# Substitutions in a minibinder against an NADPH-dependent FMN reductase

The binder covered a largely nonpolar surface of an actinomycete NADPH-dependent FMN reductase, made up of one side of a helix, neighboring strands and the loops near both ends of the target chain.

Target sequence: MITTVVAGNPKPASRTLDAATVVLERLTGRAPDHVVDVIDLGAGLLGWGDPAVSDAVRTVAGSDLVVVASPTFKATYTGVLKLFLDQFGTGDGLAGVVAVPLMLGAGPAHALAPEVFLKPVLVELGATVVAQPCT

Starting binder, 92 residues: RDRYRVERAVEDEDDGLDFSVVARSSSGDTVRALVIYLEEADSPDYDVELFFIYLEFDRSDRIIGPGLVRVRVRRDATAREIAEAFLDEINR

Predicted structure:
């Protein structure tokens, strides 16, 4: 089983990354095989064909399990995370991947943010996404 | 007949978020679960609702079921009692 953490905080080495790592460790009993701290990809996220972005996309797409984590900015996930997710192919970019969406700071007003905003993107890319509690 | 039985139930150390469960069936399937969210309740029957995410694995370590369940407990429930309540929800 190959496991990856994706952290979409615009701050590198964030608490978002730490939380995603803990979640993945608790769900699998071991450390993640790969870490993608999306901000480290830098300007390569603007446009197409950057080798480091392509490598990161391949790493995530080759995983069996991915925790995809973001802080909650403006009711939803970050723009930097979306730039990374836009690099995957529609329908098959995450085919065969089980994805766990995680959003930090989603208080009661935004308790559905992973389900409403992050899950639909991951499903569009072909992932099997963990169902979200409603209340 | 493949009921899960608790192997490990741990209150999380200093994270503040996590209570975790590891359980195994007689066929060698495992489940690993984590509390990701809790709500206080104003009910005579329970004080807290715990929201677990979990993954089931077969004996080849393949993911055979992600899931999420709500578990209702008293605030004074022990780690073992919480783990058994979780398993009651998924063994059903």
């Amino acid at each position: 089983m190959i496991t990856t953490v994706v952290a979409g905080n615009p701050k590198p080495a964030s608490r978002t990354l730490d939380a995603a790592t803990v979640v993945l460790e608790r769900l699998t009993g071991r450390a993640p095989d790969h870490v993608v701290d999306v901000i480290d990809l830098g300007a390569g996220l603007l446009g197409w064909g950057d080798p480091a972005v392509s490598d990161a996309v391949r790493t995530v797409a080759g995983s069996d399990l991915v925790v995809v984590a973001s802080p909650t900015f403006k009711a939803t996930y970050t723009g930097v995370l979306k730039l990374f997710l836009d690099q995957f192919g529609t329908g098959d970019g995450l085919a065969g991947v089980v994805a766990v969406p995680l959003m930090l700071g989603a208080g009661p007003a935004h308790a559905l943010a992973p389900e409403v905003f992050l899950k639909p993107v991951l499903v569009e890319l072909g992932a099997t996404v963990v169902a979200q509690p409603c209340t | 007949r493949d009921r899960y039985r608790v192997e490990r139930a741990v209150e999380d150390e200093d994270d503040g978020l996590d209570f975790s469960v590891v359980a195994r069936s007689s066929s060698g399937d495992t489940v690993r679960a984590l509390v990701i969210y809790l709500e206080e309740a104003d009910s005579p029957d329970y004080d807290v609702e715990l929201f677990f995410i979990y993954l089931e694995f077969d004996r080849s370590d393949r993911i055979i079921g992600p899931g999420l369940v709500r578990v209702r407990v008293r605030r004074d429930a022990t780690a073992r009692e919480i783990a058994e309540a979780f398993l009651d929800e998924i063994n059903r």

All structures and outcomes here were computed, and none was checked by experiment. In each round, a script made substitutions in the incumbent, the best design so far, and the variant was compared with it.

## Round 1: L55->Y/D61->N

L55->Y/D61->N was predicted to impair binding severely. Binder L55, on strand 4, had packed against target L27 and L65, while loop residue D61 only grazed target M1. The variant had no reliable pose, and this round could not separate the two substitutions.

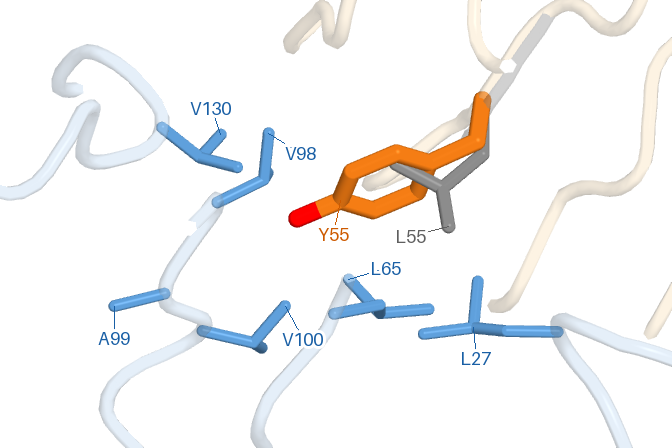
L55->Y near target L27, L65 and V100, with the old side chain gray, the new one orange and target residues blue. Here and below, any dashes link polar atoms that lie close in one sampled model; the text goes by what most predictions agree on, which may be fewer bonds.

## Round 2: L55->Y

L55->Y alone was computed to be highly unfavorable. Again no dependable pose emerged, so the tyrosine was enough to account for the previous loss. Its larger ring and polar hydroxyl probably fitted poorly where leucine had met target L27 and L65.

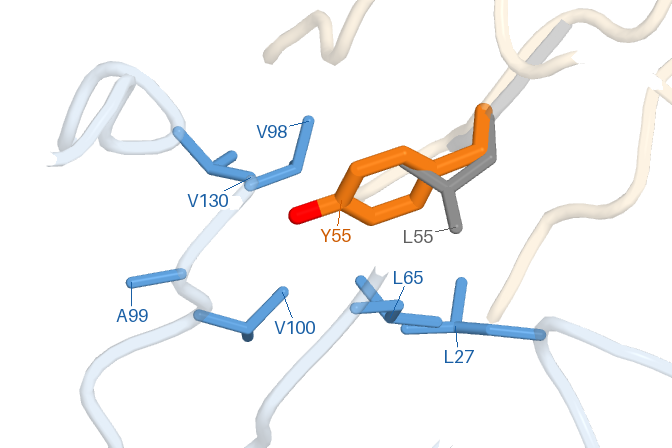
L55->Y laid onto the earlier pose, near target L27, L65 and V100.

## Round 3: S20->K

S20->K was predicted to impair binding greatly. The serine, on binder strand 2, had lain at the fringe of target R26, and the variant could not be placed with confidence. A long, positive lysine may have crowded or repelled that arginine.

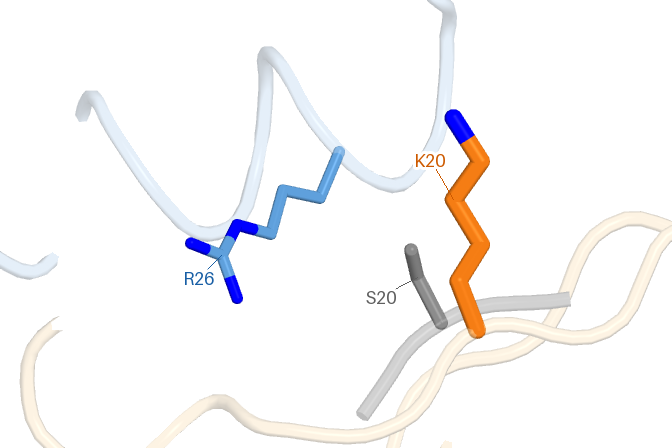
S20->K beside target R26.

## Round 4: E13->P/E39->G

E13->P/E39->G left predicted binding about the same, and the incumbent stayed. Binder loop position 13 had no stable target contact with either side chain. On strand 3, glycine gave up only the glutamate's marginal contact with target T135.

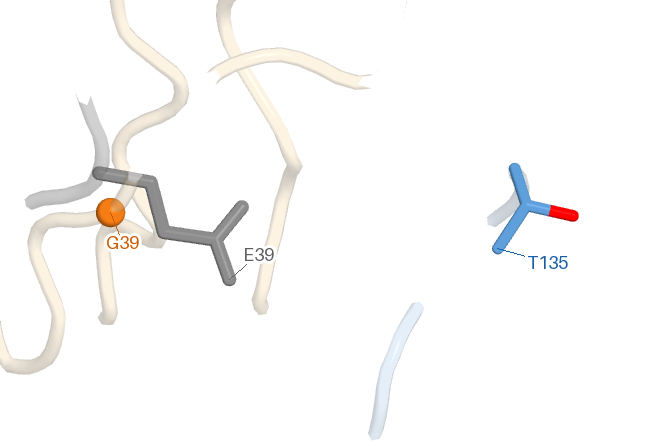
E39->G beside target T135.

## Round 5: R70->T

R70->T was computed to be neutral and was not kept. The arginine on binder strand 5 had brushed target T135, whereas threonine made no lasting contact. That end of the target appeared to contribute little.

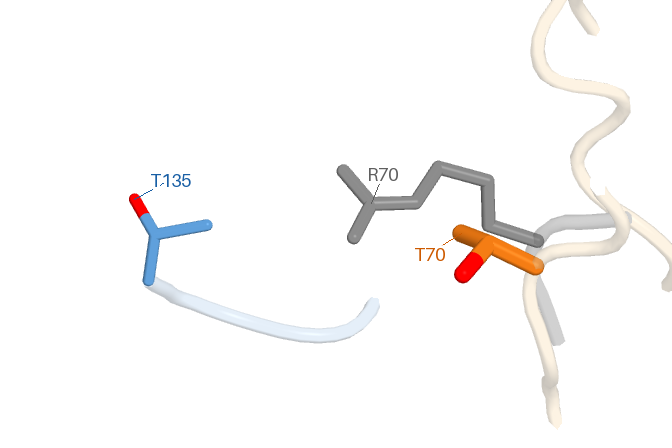
R70->T beside target T135.

## Round 6: R32->I

A large impairment of binding was predicted for R32->I. Binder R32, on strand 3, had packed against target L27 and T28, and isoleucine left the pose uncertain. Arginine offers a long, flexible hydrocarbon stem with a charged tip, which a short, branched residue apparently could not replace.

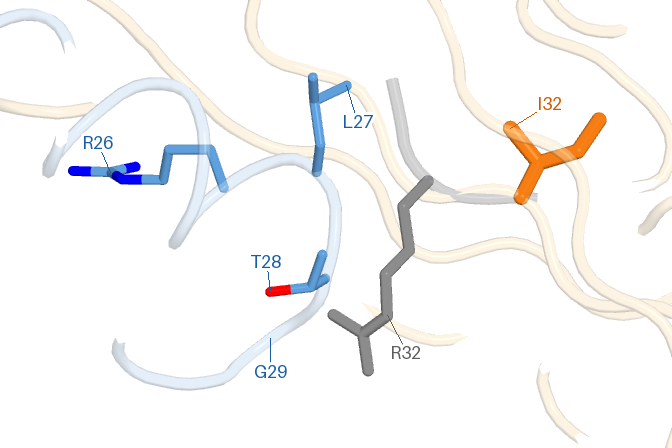
R32->I laid onto the earlier pose, near target R26, L27, T28 and G29.

## Round 7: R32->Y/L55->F

R32->Y/L55->F was computed to be strongly unfavorable. Both original binder residues had rested on target L27, and the variant had no trustworthy pose. Rigid rings may have been awkward there, although neither substitution could be blamed individually.

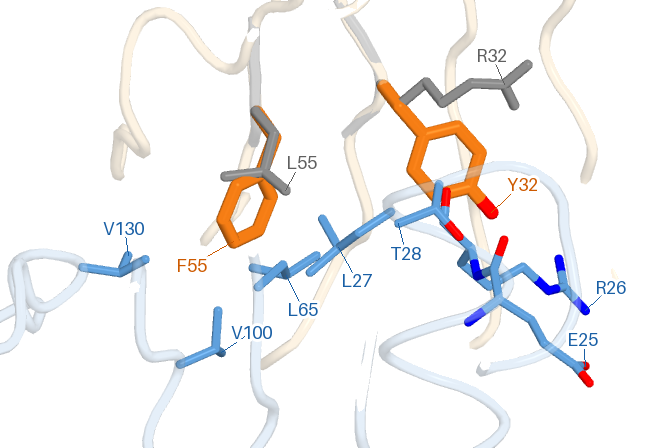
R32->Y/L55->F laid onto the earlier pose, near target L27, T28 and L65.

## Round 8: T30->V/L68->V

T30->V/L68->V was predicted to improve binding and became the incumbent. Binder position 30, on strand 3, had no stable target contact before or after. On strand 5, L68 had packed against target A131, Q132 and P133, and V68 retained A131 and Q132. Valine favors strands, so either substitution might have steadied the binder's sheet, but the contacts did not explain the gain.

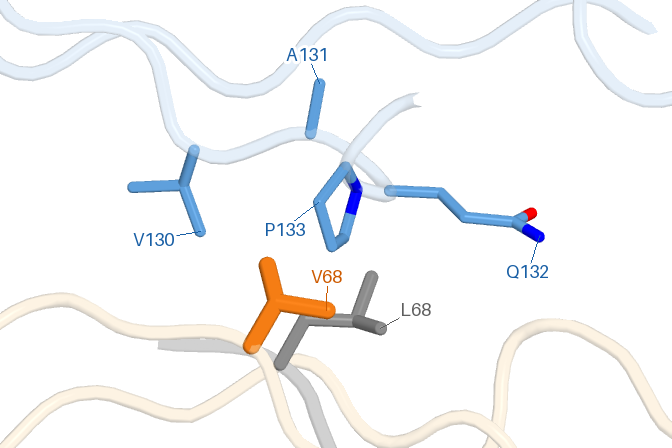
L68->V beside target V130, A131, Q132 and P133.

## Round 9: I53->N

I53->N was computed to be very unfavorable. Isoleucine on binder strand 4 had packed against target L27 and V130, while asparagine only skimmed these and A131. Elsewhere, binder L34 gained packing on target L27, and binder D12 lost its packing on target R26. A polar amide was probably a poor partner for this nonpolar patch.

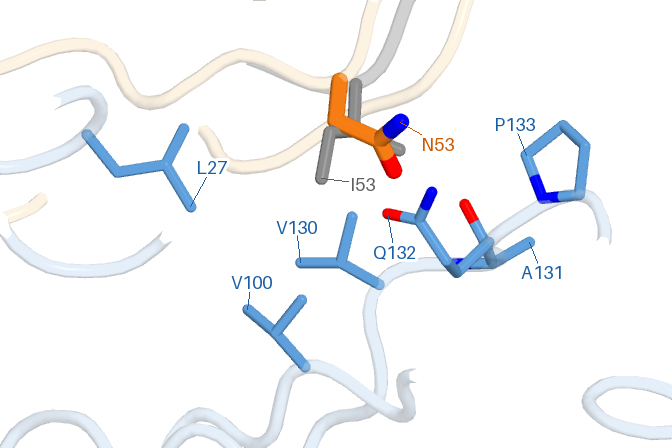
I53->N near target L27, V130 and A131.

## Round 10: P66->H

With P66->H, binding was predicted to improve, and the histidine was carried forward. Both side chains packed against target V130 from binder strand 5. Binder L34 gained contact with target L27 and binder I53 with target V100, although binder D15 lost a salt bridge to target R26. Replacing proline may have relaxed the strand and let the nonpolar residues settle closer.

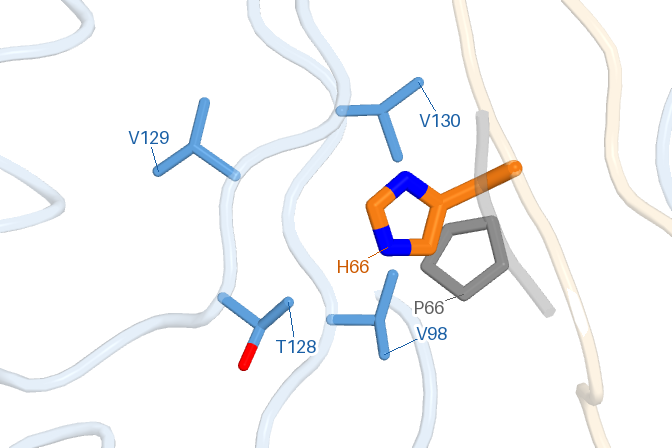
P66->H near target V98, T128, V129 and V130.

## Round 11: Y54->H/D61->F

Y54->H/D61->F was predicted to impair binding and was discarded. On binder strand 4, Y54 had grazed target L27 and V130, and histidine grazed only L27. Binder F61 packed against target M1, T28 and R30, where aspartate had hardly reached M1. The added packing thus brought no net benefit, and either substitution could have caused the loss.

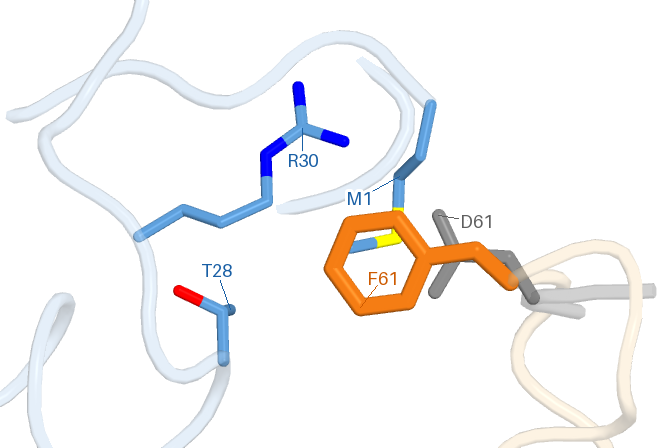
D61->F near target M1, T28 and R30.

## Round 12: I53->V/F57->I

I53->V/F57->I was computed to be favorable, giving a new incumbent. On binder strand 4, I53 had packed against target V100 and V130, whereas V53 met L27. Binder F57 had covered target M1, L27 and T28, and I57 kept only M1. Binder D61 gained a hydrogen bond to the backbone of target M1. Smaller side chains that remained nonpolar may have allowed a closer fit, though their separate effects were unknown.

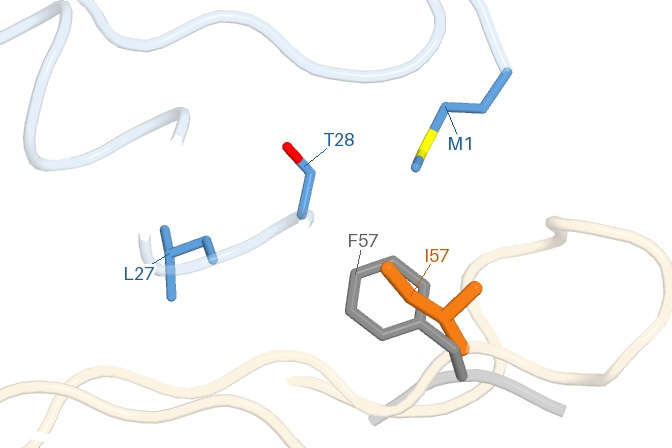
F57->I near target M1, L27 and T28.

## Round 13: D2->E/R70->L

Predicted binding hardly changed with D2->E/R70->L, so the incumbent stood. Binder loop position 2 made no stable target contact, and position 70 only brushed target Q132 as either residue. New packing of binder R32 on target R26 and binder I57 on target T28 brought no evident gain.

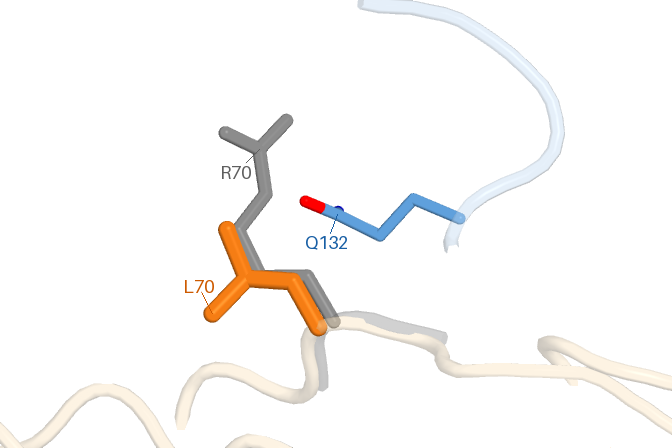
R70->L beside target Q132.

## Round 14: D12->N/E49->R

D12->N/E49->R was computed to be neutral and was set aside. Binder loop residue D12, which began with a salt bridge to target R26, no longer had a stable contact, and asparagine merely grazed R26. The charge reversal at binder position 49, on strand 4, involved no lasting target contact.

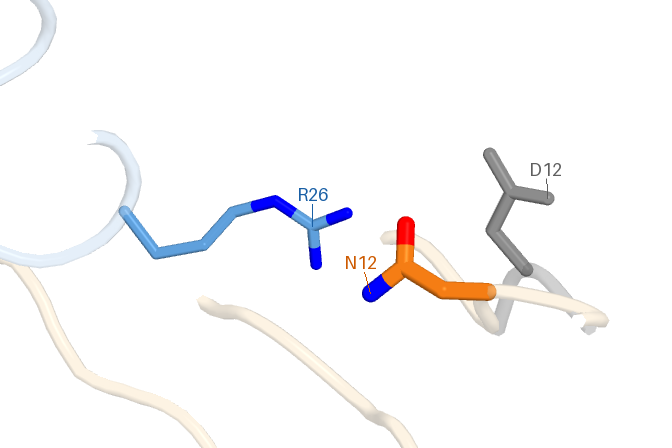
D12->N beside target R26.

## Round 15: R32->L/L55->R

R32->L/L55->R was predicted to impair binding sharply. The binder adopted a different pose, in which L32 had none of the arginine's packing on target L27, T28 and G29. Binder R55 left target L27 and L65, instead forming a salt bridge with D18 and packing on V22. A charge was probably unwelcome in the original nonpolar site, but the loss of R32 could also have driven the shift.

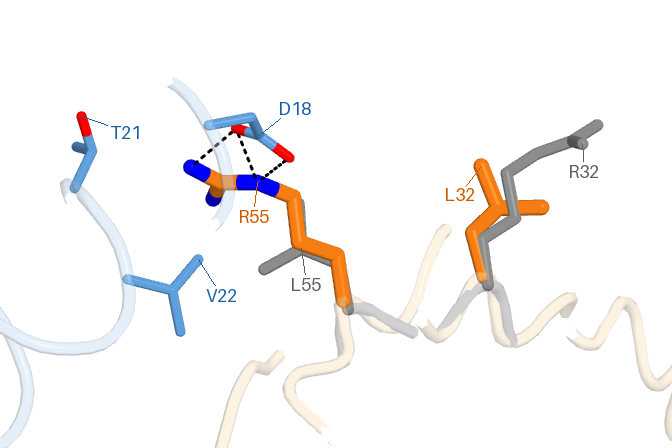
R32->L/L55->R with the old binder laid onto the new pose, near target D18, T21 and V22.

## Round 16: R5->E/D12->N

R5->E/D12->N had no appreciable effect on predicted binding and was not retained. Binder position 5, on strand 1, lacked a stable target contact with either charge. As before, binder N12 made only a glancing contact with target R26.

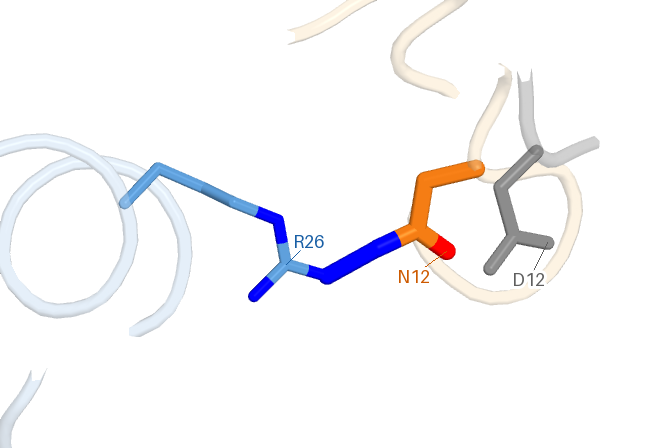
D12->N next to target R26.

## What the predictions favored

The best design came from round 12 and carried T30->V/I53->V/F57->I/P66->H/L68->V. It was predicted to bind far better than the starting design, with a confidently modelled interface.

Final binder: RDRYRVERAVEDEDDGLDFSVVARSSSGDVVRALVIYLEEADSPDYDVELFFVYLEIDRSDRIIGHGVVRVRVRRDATAREIAEAFLDEINR

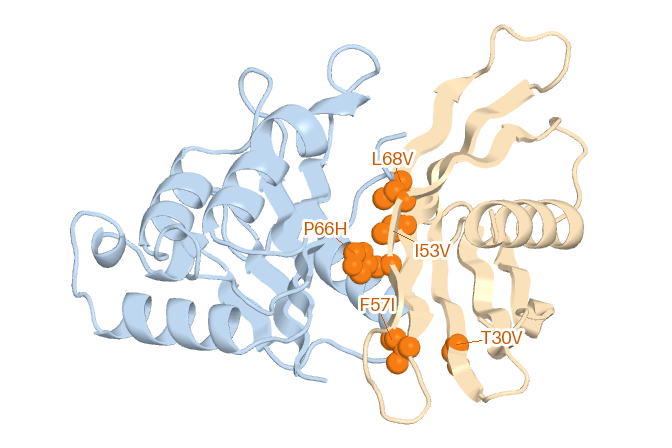
The final complex, with the target pale blue, the binder pale orange and side chains that differ from the start as orange spheres.

Target L27 lay at the center, contacted by binder R32, L34, V53 and L55. The predictions favored arginine at binder position 32, leucine at 55 and a compact nonpolar residue at 53. Beside this core, binder I57 and I63 covered target M1, with I63 also reaching L65 and V98. Binder H66, V68 and F51 lay along the target loop from V130 to Q132, where histidine was preferred to proline at 66.

Acidic binder residues bordered the patch, with D15 paired to target R26 and D61 to target R30, though neither salt bridge was tested alone. Binder positions 2, 5, 12, 13, 39, 49 and 70 tolerated the substitutions tried.

The predictions argued most clearly against tyrosine at binder position 55, asparagine at 53, isoleucine at 32 and lysine at 20, near target R26. Overall, they favored modestly sized nonpolar side chains over the target's hydrophobic patch, with charged groups kept to its rim.